# Shaping an antibody against a thioredoxin

Our target is a thioredoxin from Chloroflexota: MDNHANLFHVSDKDFKTKVLDSAEPVIVDFWATWCGPCRAIAPVYEKLSDKFQGKMGFAKMDVDQNLRTPGDYGIQAIPTIIVFKDGKEVHRMVGPHPARLEAEIEKVLATA

Our starting binder is an antibody Fv: VH: QVQLVQSGAEVKKPGASVKVSCKGSGYTFTDYYMHWVRQAPGQRLEWIGEINPKNGLAKYNQKFKGRVTLTVDISASTAYMELSSLRSEDTAVYYCARLVRSWYYMYLDIWGQGTLVTVSS VL: DVVMTQSPLSLPVTPGEPASISCRSSQSFGEHLAKSLLNWYLQKPGQSPQLLIYGVSNRASGVPDRFSGSGSGTDFTLKISRVEAEDVGVYYCMQLLLLSSTFGQGTKVEIK

Let's look at the site. It includes the thioredoxin active-site motif, where W34, C35, G36 and P37 lead toward R39. Nearby lie a stretch from V63 to G71, a loop from G74 to P79, and a patch formed by V94, G95 and H97. At the start, the heavy chain mainly faces the motif, D64 and L67, while the light chain covers the loop and the patch.

Binder residues carry H: for the heavy chain or L: for the light chain, and target residues have no prefix. Numbering is sequential along each chain. Keep in mind that all the structures and binding effects we discuss come from computation, and none has been measured.

## Trial 1: L:L33I

We begin in CDR-L1 with L:L33I. The leucine rests against P37, I78, V94 and G95.

Predicted binding is improved, and this becomes the running best. The isoleucine keeps I78 and otherwise shifts to A77 and P79. Since the two side chains are equal in size, the likely explanation is shape: branching closer to the backbone may suit this nonpolar surface.

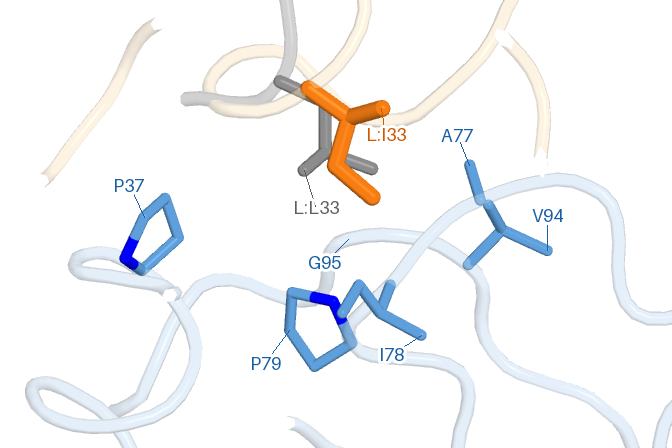
L:L33I near P37, A77, I78, P79, V94 and G95, with the old side chain gray, the new one orange and target residues blue. Dashes in these pictures mark polar contacts in a single prediction; some don't hold up in repeat predictions, and the text doesn't count them.

## Trial 2: L:L99F

Over in CDR-L3, L:L99F replaces a leucine that touches G71, G74, I75 and Q76, and whose backbone hydrogen-bonds to Q76.

Again predicted binding is improved, so we carry the mutation forward. The phenylalanine retains the hydrogen bond and lies against L67, P70 and G71. A broad, flat ring plausibly covers this helical surface well, especially where glycine leaves room for a close approach.

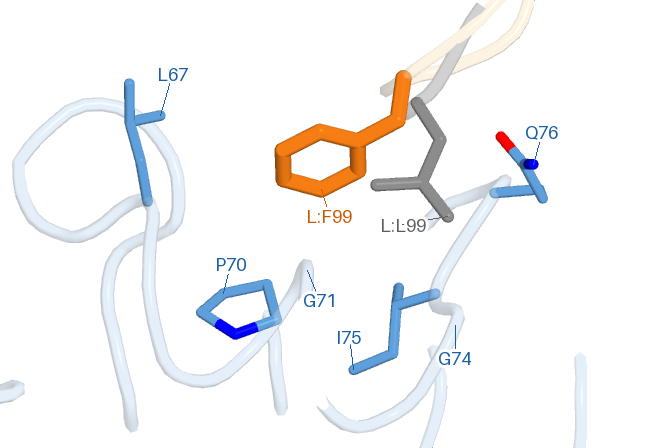
L:L99F with target residues L67, P70, G71 and G74 to Q76.

## Trial 3: L:G30P

Back in CDR-L1, L:G30P changes a glycine that only grazes V94.

The proline joins the running best, with predicted binding improved. It settles against V94, while L:Q27 gains a hydrogen bond to Q76 and L:H32 meets G95 and bonds to its backbone. In exchange, L:I33 leaves A77 and L:F99 loses its bond to Q76. Proline may both add nonpolar contact and steady the loop.

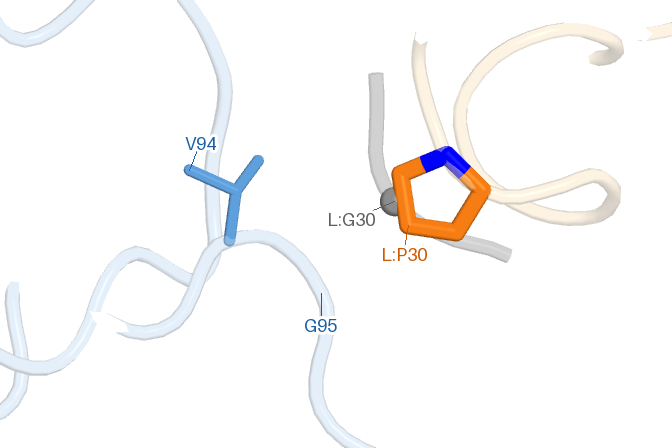
L:G30P beside target residues V94 and G95.

## Trial 4: H:M106S and L:H32E

Now we take two mutations together. H:M106S replaces a CDR-H3 methionine lying on W34, and L:H32E replaces the CDR-L1 histidine bonded to the backbone of G95.

Predicted binding is essentially unchanged, and the running best stays. The serine hardly reaches W34, and the glutamate finds no lasting partner. Perhaps neither original contact matters much, although a paired change could hide opposing effects.

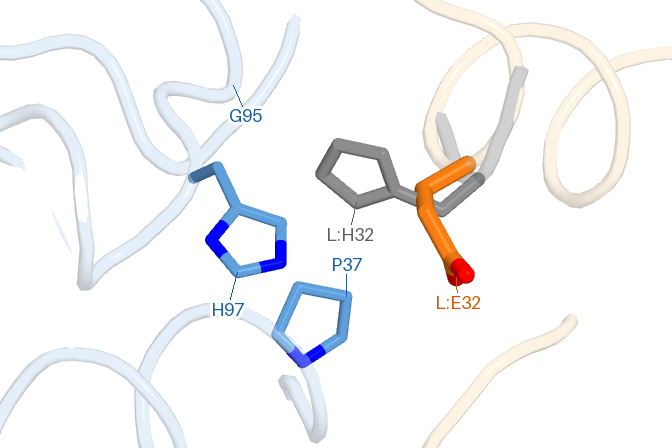
L:H32E with target residues P37, G95 and H97.

## Trial 5: H:W103D and H:M106P

Both H:W103D and H:M106P fall in CDR-H3. The tryptophan leans on G36 and R39 and shares a backbone-to-backbone hydrogen bond with G36, while the methionine touches W34.

This pair leaves predicted binding about the same and is not kept. Neither new residue holds a stable contact with the target. The contacts alone don't explain why giving up so much costs so little.

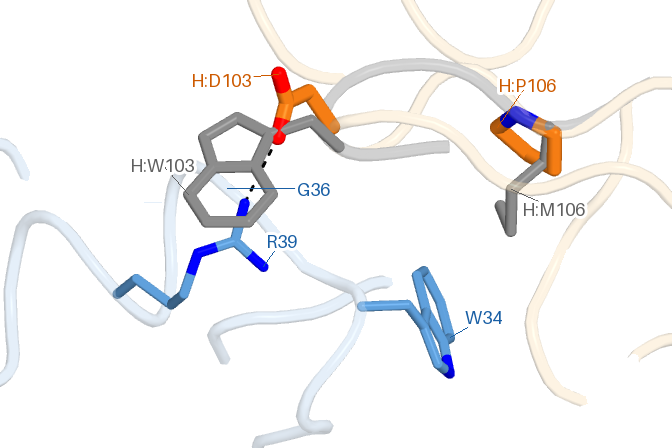
H:W103D and H:M106P near target residues W34, G36 and R39.

## Trial 6: L:F99L

With L:F99L, we put leucine back in place of the ring that covers L67, P70 and G71.

Predicted binding is reduced, so phenylalanine stays. The leucine turns to G74, I75 and Q76. Elsewhere, H:L57 loses contact with Q65 and L:Q27 loses its bond to Q76. This agrees with trial 2 and suggests that hydrophobic character alone is insufficient here.

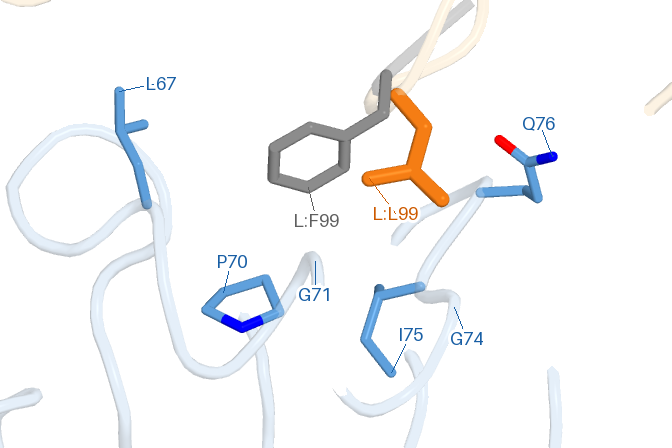
L:F99L among target residues L67, P70, G71 and G74 to Q76.

## Trial 7: H:K59F

In CDR-H2, H:K59F exchanges a lysine that lies against L67 for an aromatic residue.

The mutation reduces predicted binding and is set aside. The phenylalanine fails to engage the target consistently, and contacts of L:L98 with I75 and L:F99 with G71 disappear. Lysine's flexible hydrocarbon stem may fit a space where a rigid ring disturbs the neighboring light-chain loop.

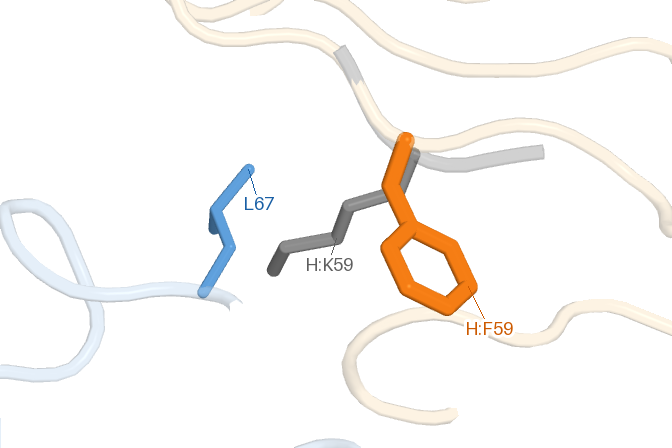
H:K59F beside target residue L67.

## Trial 8: L:F99S

L:F99S puts a small polar side chain where phenylalanine meets L67, P70 and G71.

Here predicted binding is reduced, and we keep the running best. Serine merely brushes I75 and Q76. It is probably too short to reach the helix, leaving that nonpolar surface uncovered.

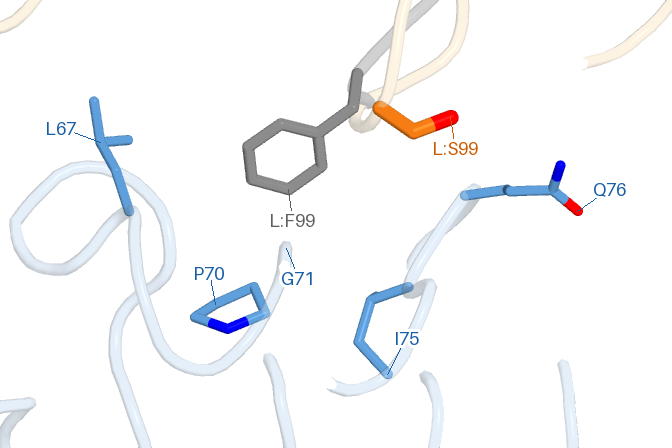
L:F99S with target residues L67, P70, G71, I75 and Q76.

## Trial 9: L:F29P

Next comes L:F29P in CDR-L1, where the phenylalanine sits against Q76 and A77.

Predicted binding is greatly reduced, and the mutation is dropped. Proline makes only glancing contact with A77, and the bond from L:Q27 to Q76 is lost. Removing the ring likely costs packing, and a proline directly before L:P30 may also force an awkward loop shape. Notice how differently the same amino acid fares at adjacent positions.

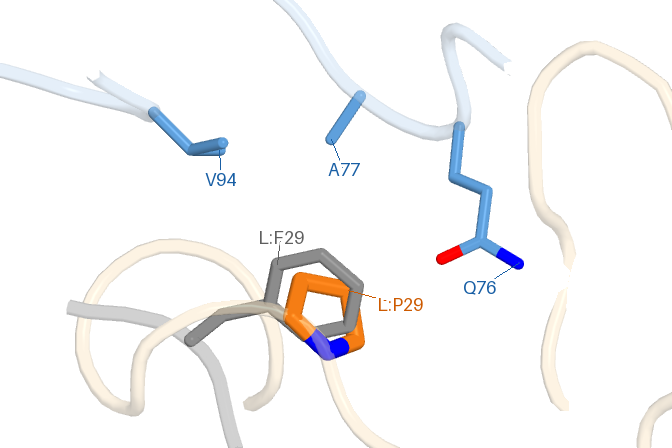
L:F29P near target residues Q76, A77 and V94.

## Trial 10: L:L97K

In CDR-L3, L:L97K introduces a positive charge at a leucine that contacts Q76.

We see reduced predicted binding, so the leucine remains. Lysine still touches Q76, which means the contacts offer no clear explanation. One possibility is the cost of partly burying a charge without an acidic partner.

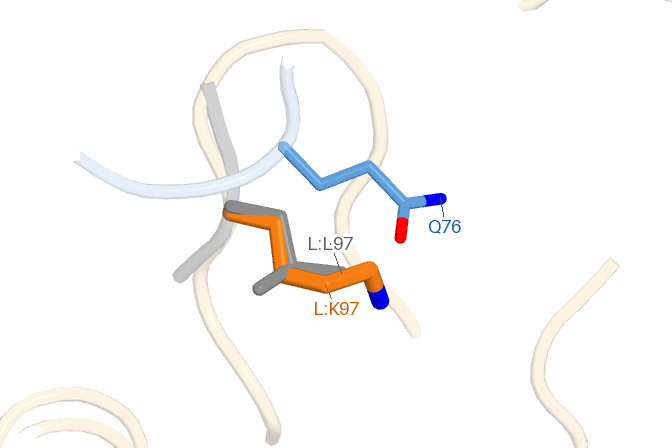
L:L97K beside target residue Q76.

## Trial 11: L:F99T

L:F99T swaps the ring on L67, P70 and G71 for a small, branched, polar residue.

The running best holds, because predicted binding is reduced. Threonine contacts G74 and Q76, and L:L98 picks up A77. Like leucine and serine here, threonine ends up by the target's loop, which apparently cannot make up for leaving the helix.

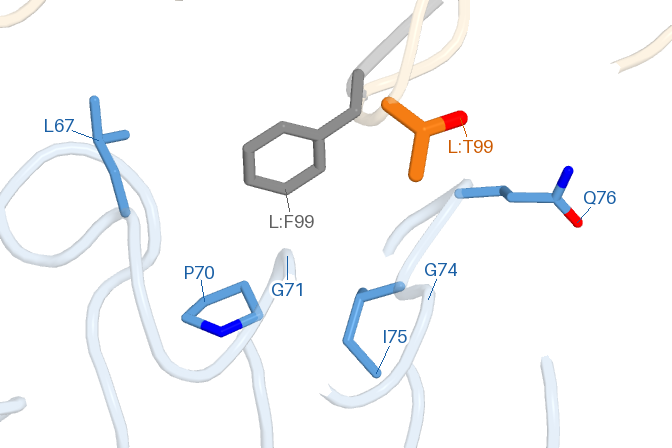
L:F99T with target residues L67, P70, G71 and G74 to Q76.

## Trial 12: H:S102T

H:S102T adds a methyl group to a CDR-H3 serine that only skims W34.

Predicted binding is effectively unchanged, and we stay with serine. Threonine is just as marginal a neighbor of W34, so the extra methyl probably has little to rest against.

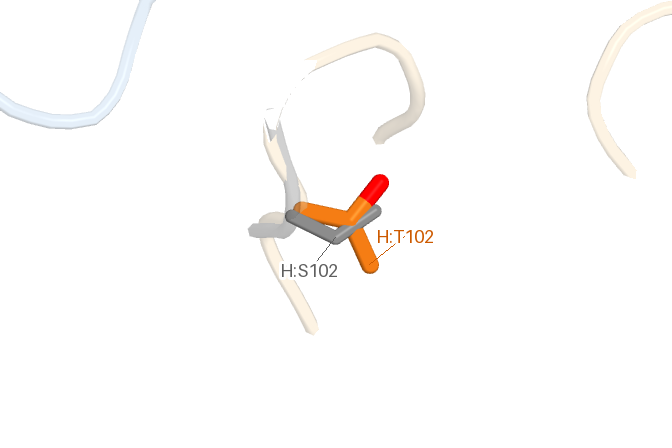
H:S102T, with no target residue close enough to be drawn.

## Trial 13: H:W103D and H:M106S

Now H:W103D is paired with H:M106S. Recall that the tryptophan touches G36 and R39 and bonds to G36 through the backbone, while the methionine lies on W34.

Together they improve predicted binding, and both enter the running best. The aspartate preserves the backbone bond and forms a salt bridge with R39, while the serine scarcely meets W34. Charge pairing is an attractive explanation, though this trial cannot separate the mutations. The same aspartate made no such bridge in trial 5, perhaps because H:P106 constrained the loop.

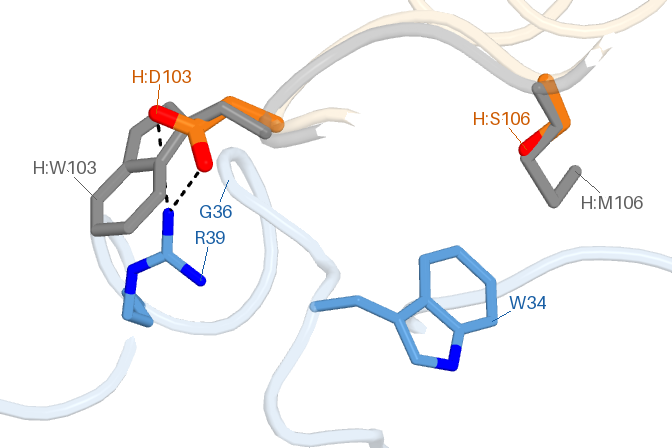
H:W103D and H:M106S near target residues W34, G36 and R39.

## Trial 14: H:Y33R and H:L57V

H:Y33R replaces a CDR-H1 tyrosine that hydrogen-bonds to D64. Alongside it, H:L57V shortens a CDR-H2 leucine touching Q65 and L67.

With this pair, predicted binding is reduced, and neither is retained. The arginine forms a salt bridge with D64, but the valine reaches only L67. H:N55 also loses its hydrogen bond to the D64 backbone, and L:L98 leaves I75. These losses may outweigh the new bridge, though we cannot assign the result to either mutation.

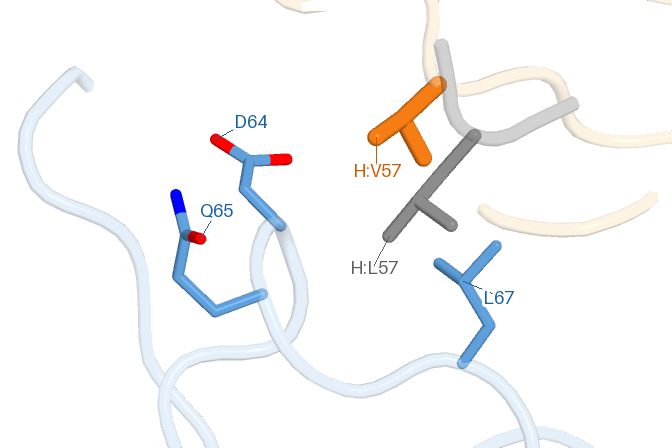
H:L57V with target residues D64, Q65 and L67.

## Trial 15: H:S106M

H:S106M restores methionine where the serine makes only faint contact with W34.

Predicted binding stays about level, so the running best keeps serine. Methionine regains its contact with W34 to no evident benefit. Because this variant retains H:D103 and fares similarly, it points to H:W103D as the main source of the gain in trial 13.

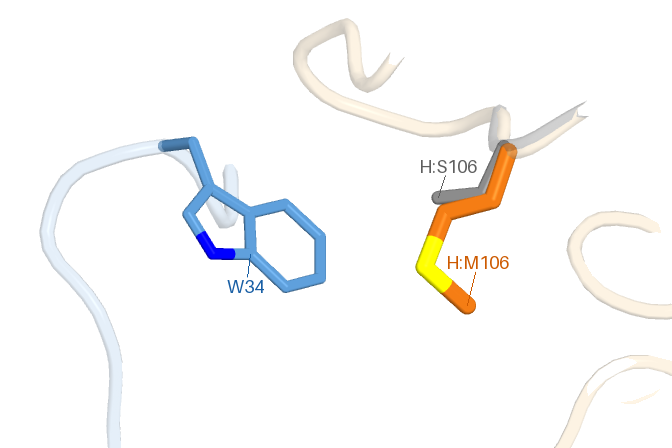
H:S106M beside target residue W34.

## Trial 16: L:P30I and L:F99H

L:P30I replaces the proline on V94, and L:F99H replaces the phenylalanine on L67, P70 and G71.

The result is reduced predicted binding, and both are discarded. Isoleucine moves to G95, and L:H32 loses P37. The new histidine keeps P70 and G71 and hydrogen-bonds to the backbones of G71 and I75, but gives up L67. A looser CDR-L1, poorer coverage of the helix, or both could be responsible.

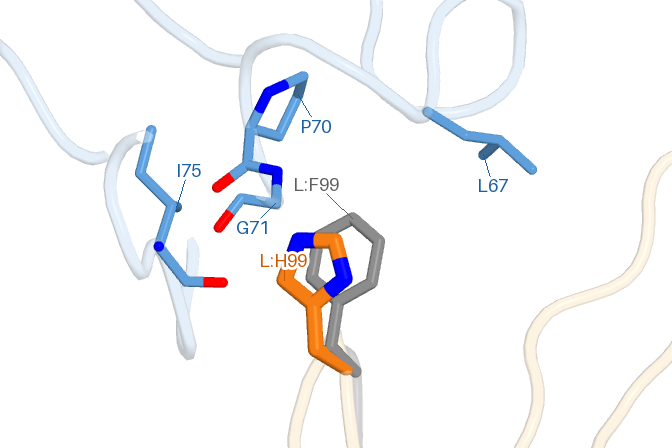
L:F99H with target residues L67, P70, G71 and I75.

## Trial 17: L:H32D

In CDR-L1, L:H32D changes a histidine that touches P37 and G95 and bonds to the G95 backbone.

Predicted binding is much the same, and the histidine stays. Aspartate has no persistent target contact, while L:I33 gains A77 and V94. The neighbor may compensate, or the histidine may simply contribute little, as trial 4 also suggests.

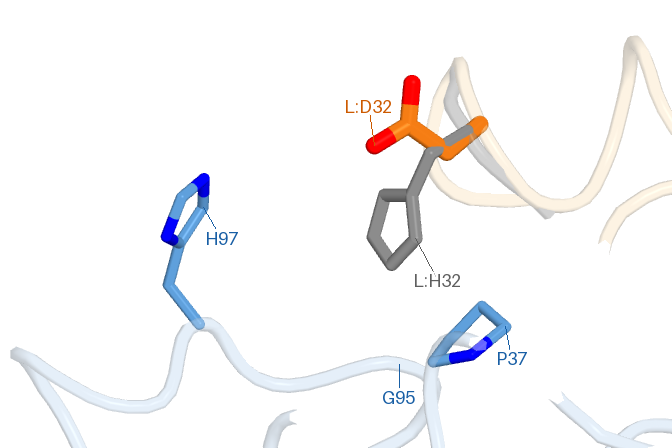
L:H32D near target residues P37, G95 and H97.

## The overall best and what the target wants

The overall best is the design from trial 13: VH: QVQLVQSGAEVKKPGASVKVSCKGSGYTFTDYYMHWVRQAPGQRLEWIGEINPKNGLAKYNQKFKGRVTLTVDISASTAYMELSSLRSEDTAVYYCARLVRSDYYSYLDIWGQGTLVTVSS VL: DVVMTQSPLSLPVTPGEPASISCRSSQSFPEHIAKSLLNWYLQKPGQSPQLLIYGVSNRASGVPDRFSGSGSGTDFTLKISRVEAEDVGVYYCMQLLLFSSTFGQGTKVEIK

It carries L:L33I, L:L99F, L:G30P, H:W103D and H:M106S. Its predicted binding is greatly improved over the start, and its interface is modelled with confidence.

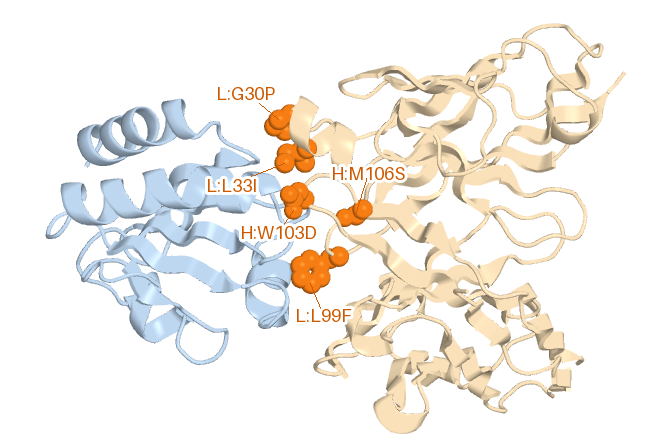
The whole final complex, with the target pale blue, the binder pale orange and side chains that differ from the start as orange spheres.

So what should we take away? On the light chain, the predictions favor well-shaped nonpolar side chains: L:F99 over L67, P70 and G71, L:F29 against Q76 and A77, L:P30 on V94, and L:L97 beside Q76. They also prefer L:I33 to leucine, although its contacts shift between designs. L:L98 adds packing and a backbone bond to Q76, but is never varied.

On the heavy chain, they favor acidic H:D103 facing R39, with its backbone bond to G36 intact, and flexible H:K59 against L67. H:Y33 and H:L57, around D64 to L67, fare better than the pair that replaces them. H:S102, H:S106 and L:H32 appear more tolerant.

The predictions argue against smaller or polar replacements for L:F99, lysine in place of L:L97, phenylalanine in place of H:K59, proline in place of H:S106 when H:D103 is present, and above all proline in place of L:F29.